Designing a nanobody against a PIN domain protein

The surface this nanobody covers is a patch of helices, strands and adjoining loops on a PIN domain-containing protein from Chloroflexota. It mixes aromatic and aliphatic side chains with charged groups and exposed backbone. Every structure and binding effect described here is a computational prediction, and none has been measured in a laboratory.

Target sequence: MNDRPPIFVDTGPWIGLMDPRDQWRNDAEREMATLNQQGRILVTTNWVLAEAYTGLVDRISRAAIARLRAMVYESSLIKVVRIDEFIEIAAWRKFLRYDDKDVSMTDCTSFAVMEQFGLNMAFTFDEHFRQVGFLALPQIDQE

Starting nanobody: EVQLVESGGGVVQPGGSLRLSCVASRIDFSKSVFAWYRQTPGNQRDWLATIQPGGQTSYADSVKGRFTVSRDNAKNTVYLQMNSLRPEDTALYYCRDLFDGYWGQGTLVTVSS

Predicted structure:
């Protein structure tokens, strides 16, 4: 059951899970519940989490943000990858290559982690993940 | 503390083969993701290959088709089989535990006539 590749979790889902008024709240809760039911290993980064905390600072209490951090770091199913100099340099090269897209440096660190960890699936609401060739959850229904 | 020890490096002629080993200790090996990197003169560690706990593999374009990563969970060992070696494959080769970020000390591969 847990021999499937981990799922990368982007900033948007963390914000949606914590802010009751976020436009992605319901989608984030439903997808996270599905991933938890499946027992999937989740991968995120300290840069993604920092982006999420910053995005939440004017939306929810600091105590609630602290509970997010505690939940993430205390879960045996969530792995937080620290962005070191090597990953940052790989991400910098991607950042320079994506000069025709509006991708952030944080996105590029996520892409470098996904590439090096062999992950092809991200839980994200950011279209850039699909644009650079990753699969994204929630799946978009097709006709 | 996690310890990763690479071995199997050496001198080989172009077109030759080597198998590198990386023995890991003090780690939950069966749940860890491992990767191989190399560093050429110019101080850049390049990602080469990754192997998941379930055995799924990924490769950089520069080595795809020539290098094969594998693992033996019973021996806590990751392998890199390198075939059709070229002079540009000359480098220090490192294994890495990706979740915790630990590096081995490296093993030198030299491809020369």
């Amino acid at each position: 059951m847990n021999d499937r590749p981990p799922i990368f979790v982007d900033t948007g889902p963390w914000i949606g899970l914590m802010d009751p008024r976020d436009q992605w709240r319901n989608d984030a809760e439903r997808e996270m519940a599905t991933l938890n039911q499946q027992g999937r290993i989740l991968v995120t980064t300290n840069w993604v989490l920092a982006e999420a905390y910053t995005g939440l600072v004017d939306r929810i209490s600091r105590a609630a943000i602290a509970r997010l951090r505690a939940m993430v770091y205390e879960s045996s199913l969530i792995k937080v990858v620290r962005i070191d100099e090597f990953i940052e340099i790989a991400a910098w090269r991607k950042f320079l290559r994506y000069d025709d897209k509006d991708v952030s440096m944080t996105d590029c660190t996520s892409f470098a982690v996904m590439e090096q960890f062999g992950l092809n699936m991200a839980f994200t609401f950011d279209e850039h993940f699909r644009q650079v060739g990753f699969l994204a959850l929630p799946q978009i229904d097709q006709e | 503390e996690v310890q990763l020890v690479e071995s199997g490096g050496g001198v080989v002629q172009p077109g030759g083969s080597l198998r590198l080993s990386c023995v890991a200790s003090r780690i939950d090996f069966s749940k860890s993701v491992f990767a191989w990197y190399r560093q050429t003169p110019g101080n850049q560690r390049d990602w080469l290959a990754t192997i998941q706990p379930g055995g799924q593999t990924s490769y950089a374009d520069s080595v795809k088709g020539r290098f094969t990563v594998s693992r033996d969970n019973a021996k806590n060992t990751v392998y890199l089989q390198m075939n059709s070696l070229r002079p540009e494959d000359t480098a220090l080769y490192y294994c890495r535990d990706l979740f915790d970020g630990y590096w081995g000390q490296g093993t030198l591969v030299t491809v020369s006539s």

Numbering runs sequentially along each chain and follows no antibody scheme. At the start, the binder's framework meets the target's helical residues Phe86, Arg93, Glu115 and Gln116. Its CDR2 loop lies along target Gln116 and Phe117, while CDR3 reaches Val43, Lys79, Asp84 and Phe117. Edited residues always belong to the binder. Each variant is made from, and compared with, the working design, meaning the best design so far.

Variant 1. The edit is Phe99 to Gln in CDR3, where the ring rests against target Val43, Lys79 and Phe117. Its predicted effect on binding is a sharp reduction. No reliable bound arrangement emerges, so new contacts cannot be described. A polar amide is probably a poor substitute for a ring among these largely nonpolar neighbours, which include the hydrocarbon stem of the lysine.

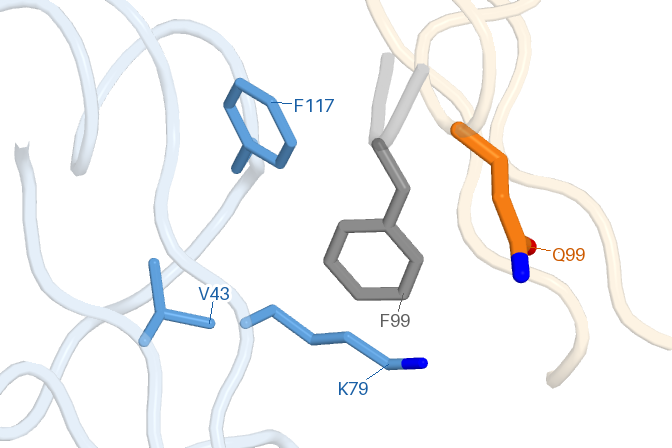
Phe99 to Gln beside target Val43, Lys79 and Phe117, with the old side chain gray, the new one orange and target residues blue. These views use one predicted model apiece and draw its polar contacts as dashes; the discussion ignores those that don't recur across predictions.

Variant 2. Thr50 to Asn in CDR2 is paired with Phe99 to Arg. Thr50 hydrogen-bonds to the backbone of target Gln116 and touches Gln116 and Phe117, while Phe99 covers Val43, Lys79 and Phe117. In silico, the pair should greatly lower affinity. The binder's placement becomes uncertain. Losing the ring may again be responsible, and arginine would bring positive charge near Lys79, but the two edits cannot be separated.

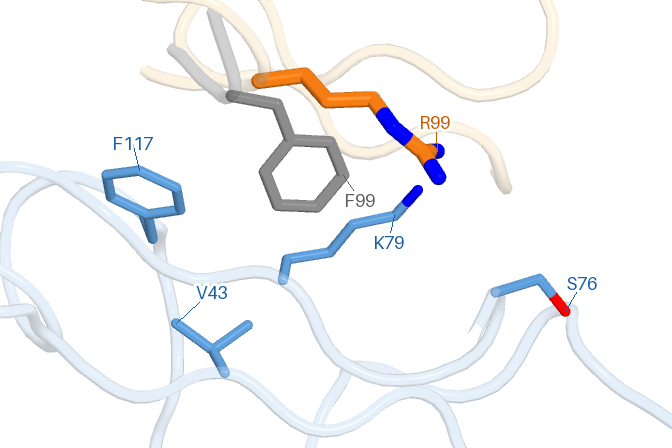
Phe99 to Arg, laid onto the earlier design's pose, with target Val43, Ser76, Lys79 and Phe117.

Variant 3. Two CDR3 edits come together, Arg96 to Asn and Leu98 to Ile. The arginine forms a salt bridge with target Asp84, and the leucine leans on target Phe117. The computed binding call is a large loss, with no dependable model of the complex. Asparagine is short and uncharged, and isoleucine branches closer to the backbone than leucine, so either could contribute.

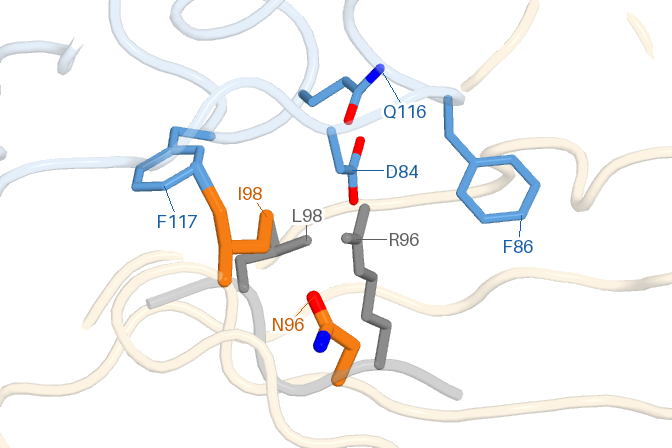
Arg96 to Asn and Leu98 to Ile, with target Asp84, Phe86, Gln116 and Phe117.

Variant 4. Arg96 to Trp alone replaces the partner of target Asp84. Once it is introduced, the predicted interaction weakens severely. The binder finds no convincing position. Tryptophan is large but neutral, which suggests that bulk cannot stand in for the charge pair.

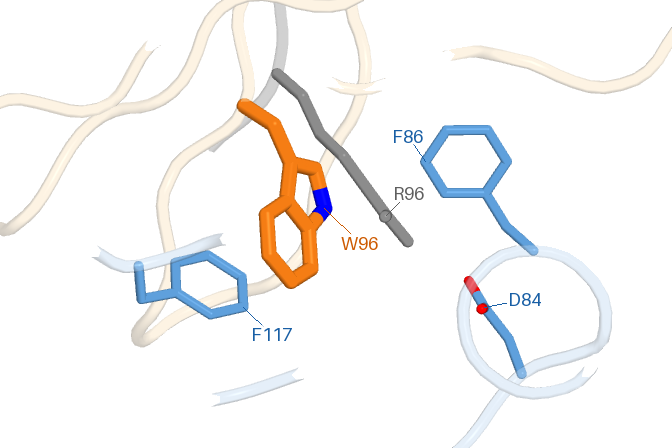
Arg96 to Trp, with target Asp84, Phe86 and Phe117.

Variant 5. Val33 to Trp changes a CDR1 residue that only grazes target Phe117. This edit makes for a better predicted binder and enters the working design. The indole lies against target Pro6, in the loop near the start of the chain. Elsewhere, binder Asp46 gains a salt bridge with target Arg93, and binder Phe99 reaches target Val81. Proline makes a good partner for an aromatic face, and the larger side chain probably spans a gap that valine leaves open.

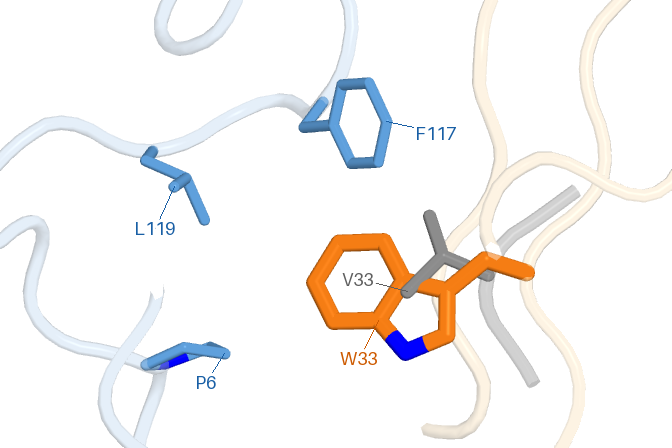
Val33 to Trp, with target Pro6, Phe117 and Leu119.

Variant 6. Leu98 to Tyr puts a ring where leucine meets target Phe117. What this does to modelled binding is reduce it. The tyrosine touches both Val81 and Phe117 of the target, and binder Tyr37, Gln52 and Ser58 pick up contacts. However, binder Tyr37 loses its hydrogen bond to target Gln116, binder Asp46 its bridge to Arg93, and binder Trp47 its contact with Glu115. The larger side chain seems to shift the binder at the framework's expense.

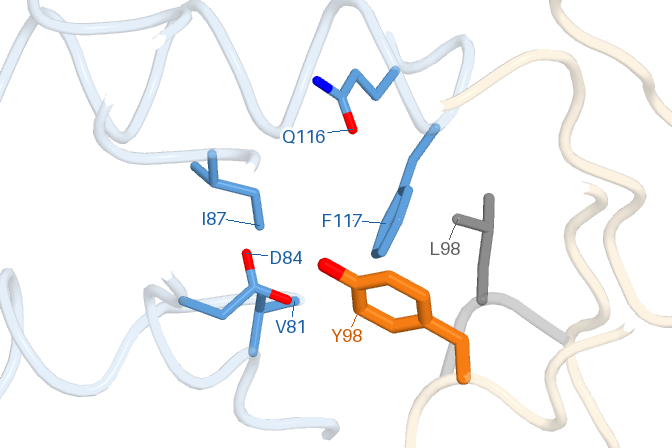
Leu98 to Tyr, with target Val81, Asp84, Ile87, Gln116 and Phe117.

Variant 7. Gln52 to Trp in CDR2 is combined with Leu98 to Tyr. In the working design, Gln52 hydrogen-bonds to the backbone of target Gly118, and Leu98 contacts target Phe117. In silico, affinity should fall steeply. Trp52 spreads over target Pro5, Pro6, Phe117 and Leu119, and Tyr98 stays on Phe117. The bond to Gly118 is gone, as are framework contacts with target Ile89, Arg93 and Glu115, though binder Ser58 and Phe99 each gain a contact. The loss exceeds that of Tyr98 alone, so Trp52 probably adds harm despite its broad nonpolar contact.

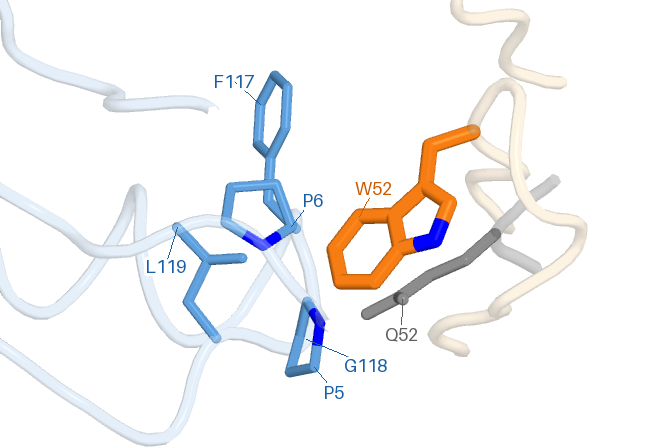
Gln52 to Trp, with target Pro5, Pro6, Phe117, Gly118 and Leu119.

Variant 8. Thr50 to Tyr enlarges a residue that bonds to the backbone of target Gln116 and sits against Phe117. The predicted call is a heavy loss. No trustworthy complex results. Threonine holds its hydroxyl close to its own backbone, and a tyrosine probably neither fits the space nor reproduces that short-range bond.

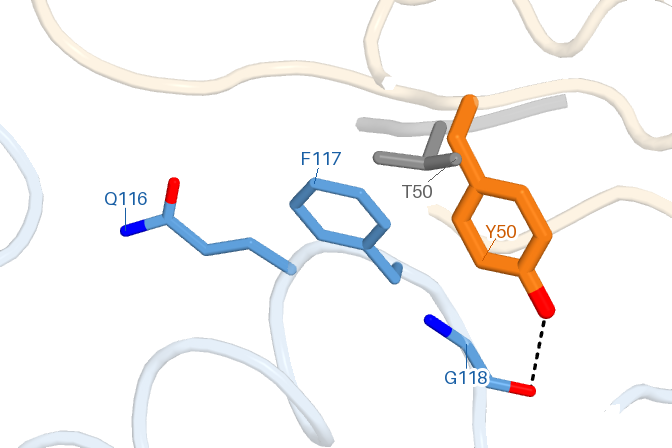
Thr50 to Tyr, with target Gln116, Phe117 and Gly118.

Variant 9. Lys31 to Asp reverses the charge of a CDR1 residue with no lasting target contact. With this edit, the modelled interaction persists essentially unaltered, and the working design keeps its lysine. Aspartate finds no stable partner either, so charge appears to matter little here.

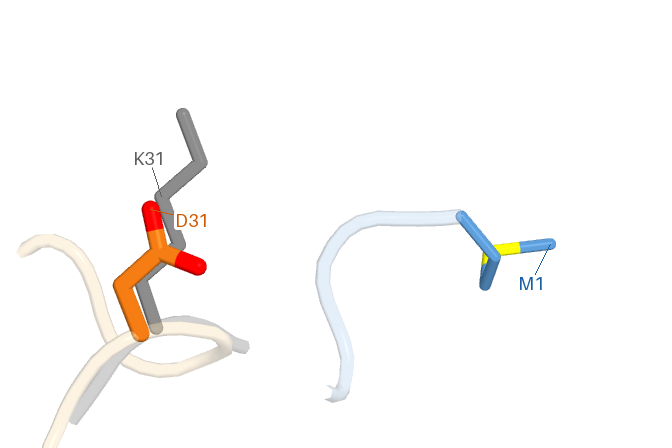
Lys31 to Asp, with target Met1.

Variant 10. Leu98 to Ile now appears alone, at the contact with target Phe117. It makes for a worse predicted binder. Isoleucine still touches Phe117, so the contacts do not explain the drop. Since the two residues are isomers, side-chain shape or backbone preference is the likely cause.

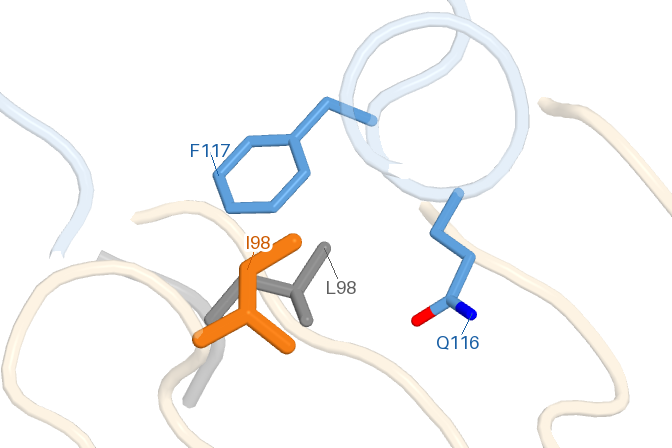
Leu98 to Ile, with target Gln116 and Phe117.

Variant 11. Trp33 to Arg and Arg96 to Asn replace the residues facing target Pro6 and Asp84, respectively. Together they drastically reduce predicted binding. The model cannot place the binder with confidence. Both an aromatic contact and a salt bridge are given up, and the share of each in the loss is unknown.

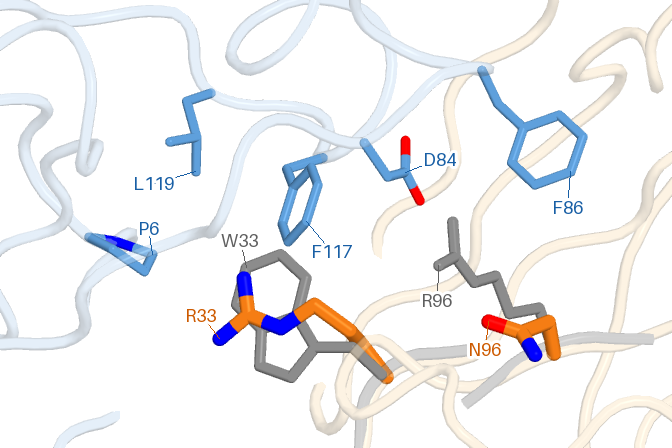
Trp33 to Arg and Arg96 to Asn, laid onto the earlier design's pose, with target Pro6, Asp84, Phe86, Phe117 and Leu119.

Variant 12. Gln52 to Thr shortens the side chain that hydrogen-bonds to the backbone of target Gly118. In silico, this should lower affinity substantially. Threonine keeps no consistent contact with the target. It is polar but presumably too short, and taken with Trp52, it suggests that the position needs both reach and a suitably placed hydrogen-bonding group.

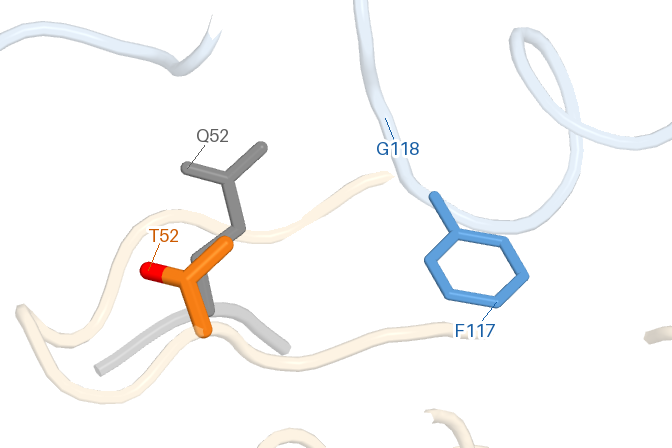
Gln52 to Thr, with target Phe117 and Gly118.

Variant 13. Arg96 to Tyr exchanges the salt bridge partner of target Asp84 for a phenol. The computed call is a major loss. Tyrosine only brushes Asp84. Its hydroxyl could in principle bond to a carboxylate, but it appears to be no replacement for a positive charge.

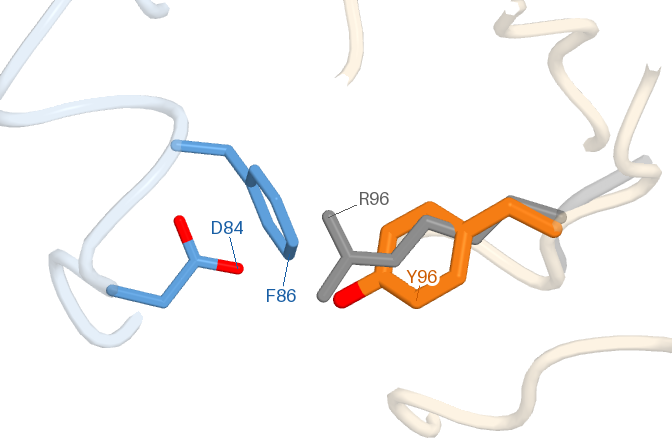
Arg96 to Tyr, with target Asp84 and Phe86.

Variant 14. Leu98 to Asn places a polar residue at the contact with target Phe117. Once it is introduced, the predicted interaction weakens. Asparagine keeps that contact and bonds to the backbone of target Gln116, while binder Trp47 loses its own bond to that backbone. Binder Trp33 gains a bond to the Phe117 backbone, and binder Thr50 gains contact with Gln116. These additions apparently do not repay the loss of leucine's nonpolar fit.

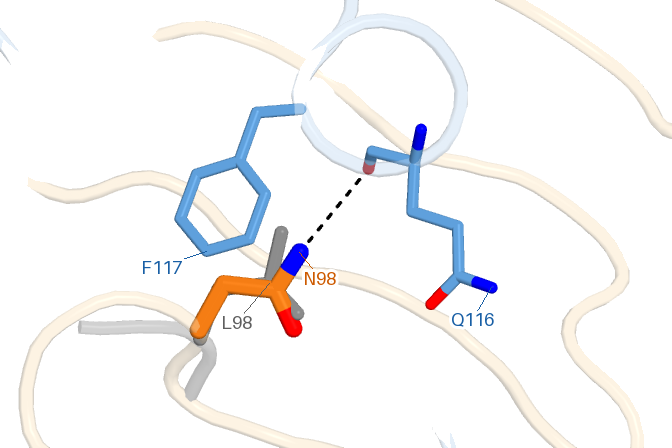
Leu98 to Asn, with target Gln116 and Phe117.

Variant 15. Leu98 to Val trims a carbon from the side chain lying against target Phe117. This makes for a much worse predicted binder. Valine still touches the ring, so the contacts alone do not account for the size of the drop. It branches early, like isoleucine, and is shorter too. All four replacements are consistent with a site that suits leucine's particular shape and nonpolar character.

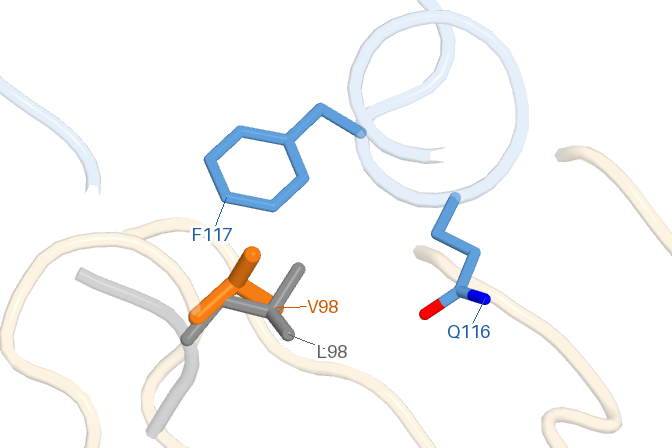
Leu98 to Val, with target Gln116 and Phe117.

Variant 16. Arg96 to Leu puts a hydrocarbon in place of the group paired with target Asp84. Its effect on computed binding is a severe reduction. Leucine makes no persistent target contact. Every replacement tried here is neutral, and every such variant fares badly, pointing to the salt bridge as the feature that matters.

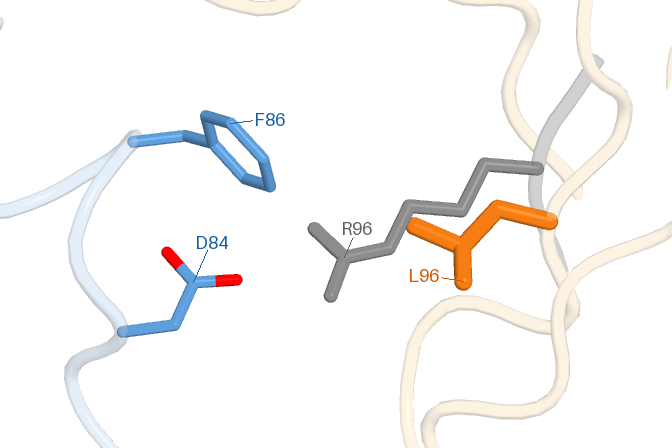
Arg96 to Leu, with target Asp84 and Phe86.

Variant 17. Ser32 to Ala in CDR1 accompanies Ser58 to Ala in CDR2. Ser32 has no regular target contact, and Ser58 only skims target Glu115 and Gly118. In silico, the pair should raise affinity, and both edits join the working design. Ala32 remains out of steady contact, and Ala58 skims the same two residues. The contacts leave the gain unexplained, and neither edit can be credited individually.

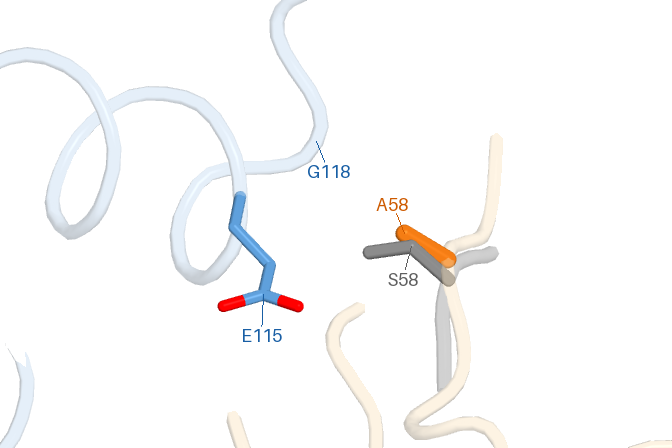
Ser58 to Ala, with target Glu115 and Gly118.

Variant 18. Trp33 to Phe shrinks a ring system that, in the current working design, touches target Pro6, Phe117 and Leu119. The predicted call is a gain, and the edit is kept. Phenylalanine retains only the Pro6 contact, but binder Gln56 now hydrogen-bonds to the backbone of target Asp3 and lies against Pro5. The smaller ring may let CDR2 settle closer to this target loop.

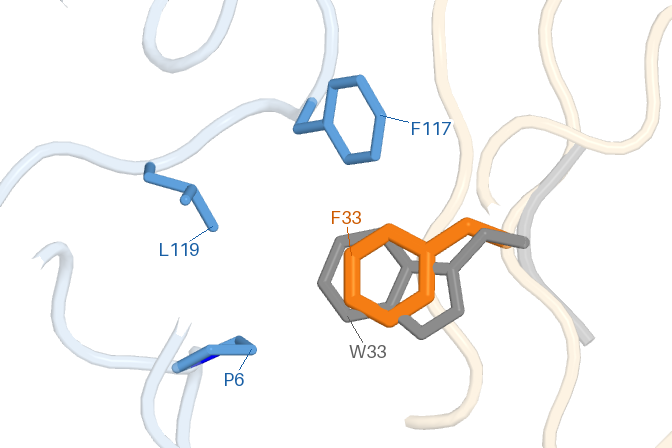
Trp33 to Phe, with target Pro6, Phe117 and Leu119.

The best design overall is variant 18, which carries Ser32 to Ala, Val33 to Phe and Ser58 to Ala. It is predicted to bind far better than the starting nanobody, and its interface is modelled with confidence.

Final nanobody: EVQLVESGGGVVQPGGSLRLSCVASRIDFSKAFFAWYRQTPGNQRDWLATIQPGGQTAYADSVKGRFTVSRDNAKNTVYLQMNSLRPEDTALYYCRDLFDGYWGQGTLVTVSS

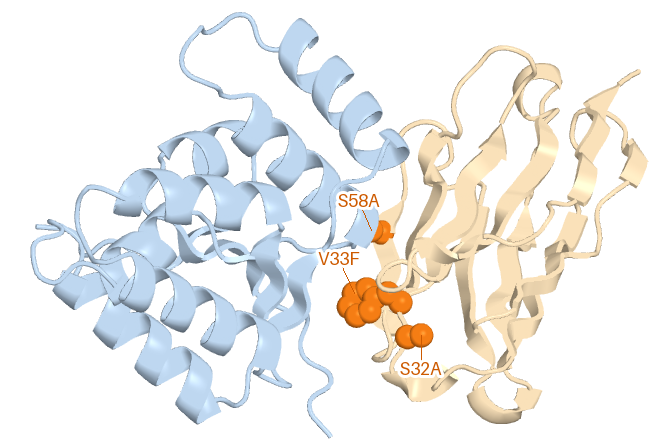
The whole final complex, with the target pale blue, the binder pale orange and side chains that differ from the start as orange spheres.

What does this target want from a binder? The predictions favor nonpolar cover around target Phe117, supplied by leucine at binder position 98 and by phenylalanine at 99, which also reaches target Val43, Lys79 and Val81. They favor arginine at 96 opposite target Asp84. Along the target backbone from Gln116 to Gly118, they favor a small threonine at 50 and a longer glutamine at 52 as hydrogen-bonding partners. Target Pro6 is best met by an aromatic residue at 33, with phenylalanine preferred to tryptophan in the design carrying alanines at 32 and 58. Those alanines are supported only as a pair.

Binder framework residues Tyr37, Gln44, Arg45, Asp46, Trp47 and Trp103 complete the modelled interface along the target helices. They were never edited, so their individual importance is untested.

The predictions argue against a neutral residue at 96, a polar one at 99, bulk at 50, and either shortening 52 or making it a large aromatic. At 98, even leucine's close relatives fall short, whereas position 31 tolerates a charge reversal. Extra contacts are no guarantee of better predicted binding, especially when existing hydrogen bonds and salt bridges are lost in exchange.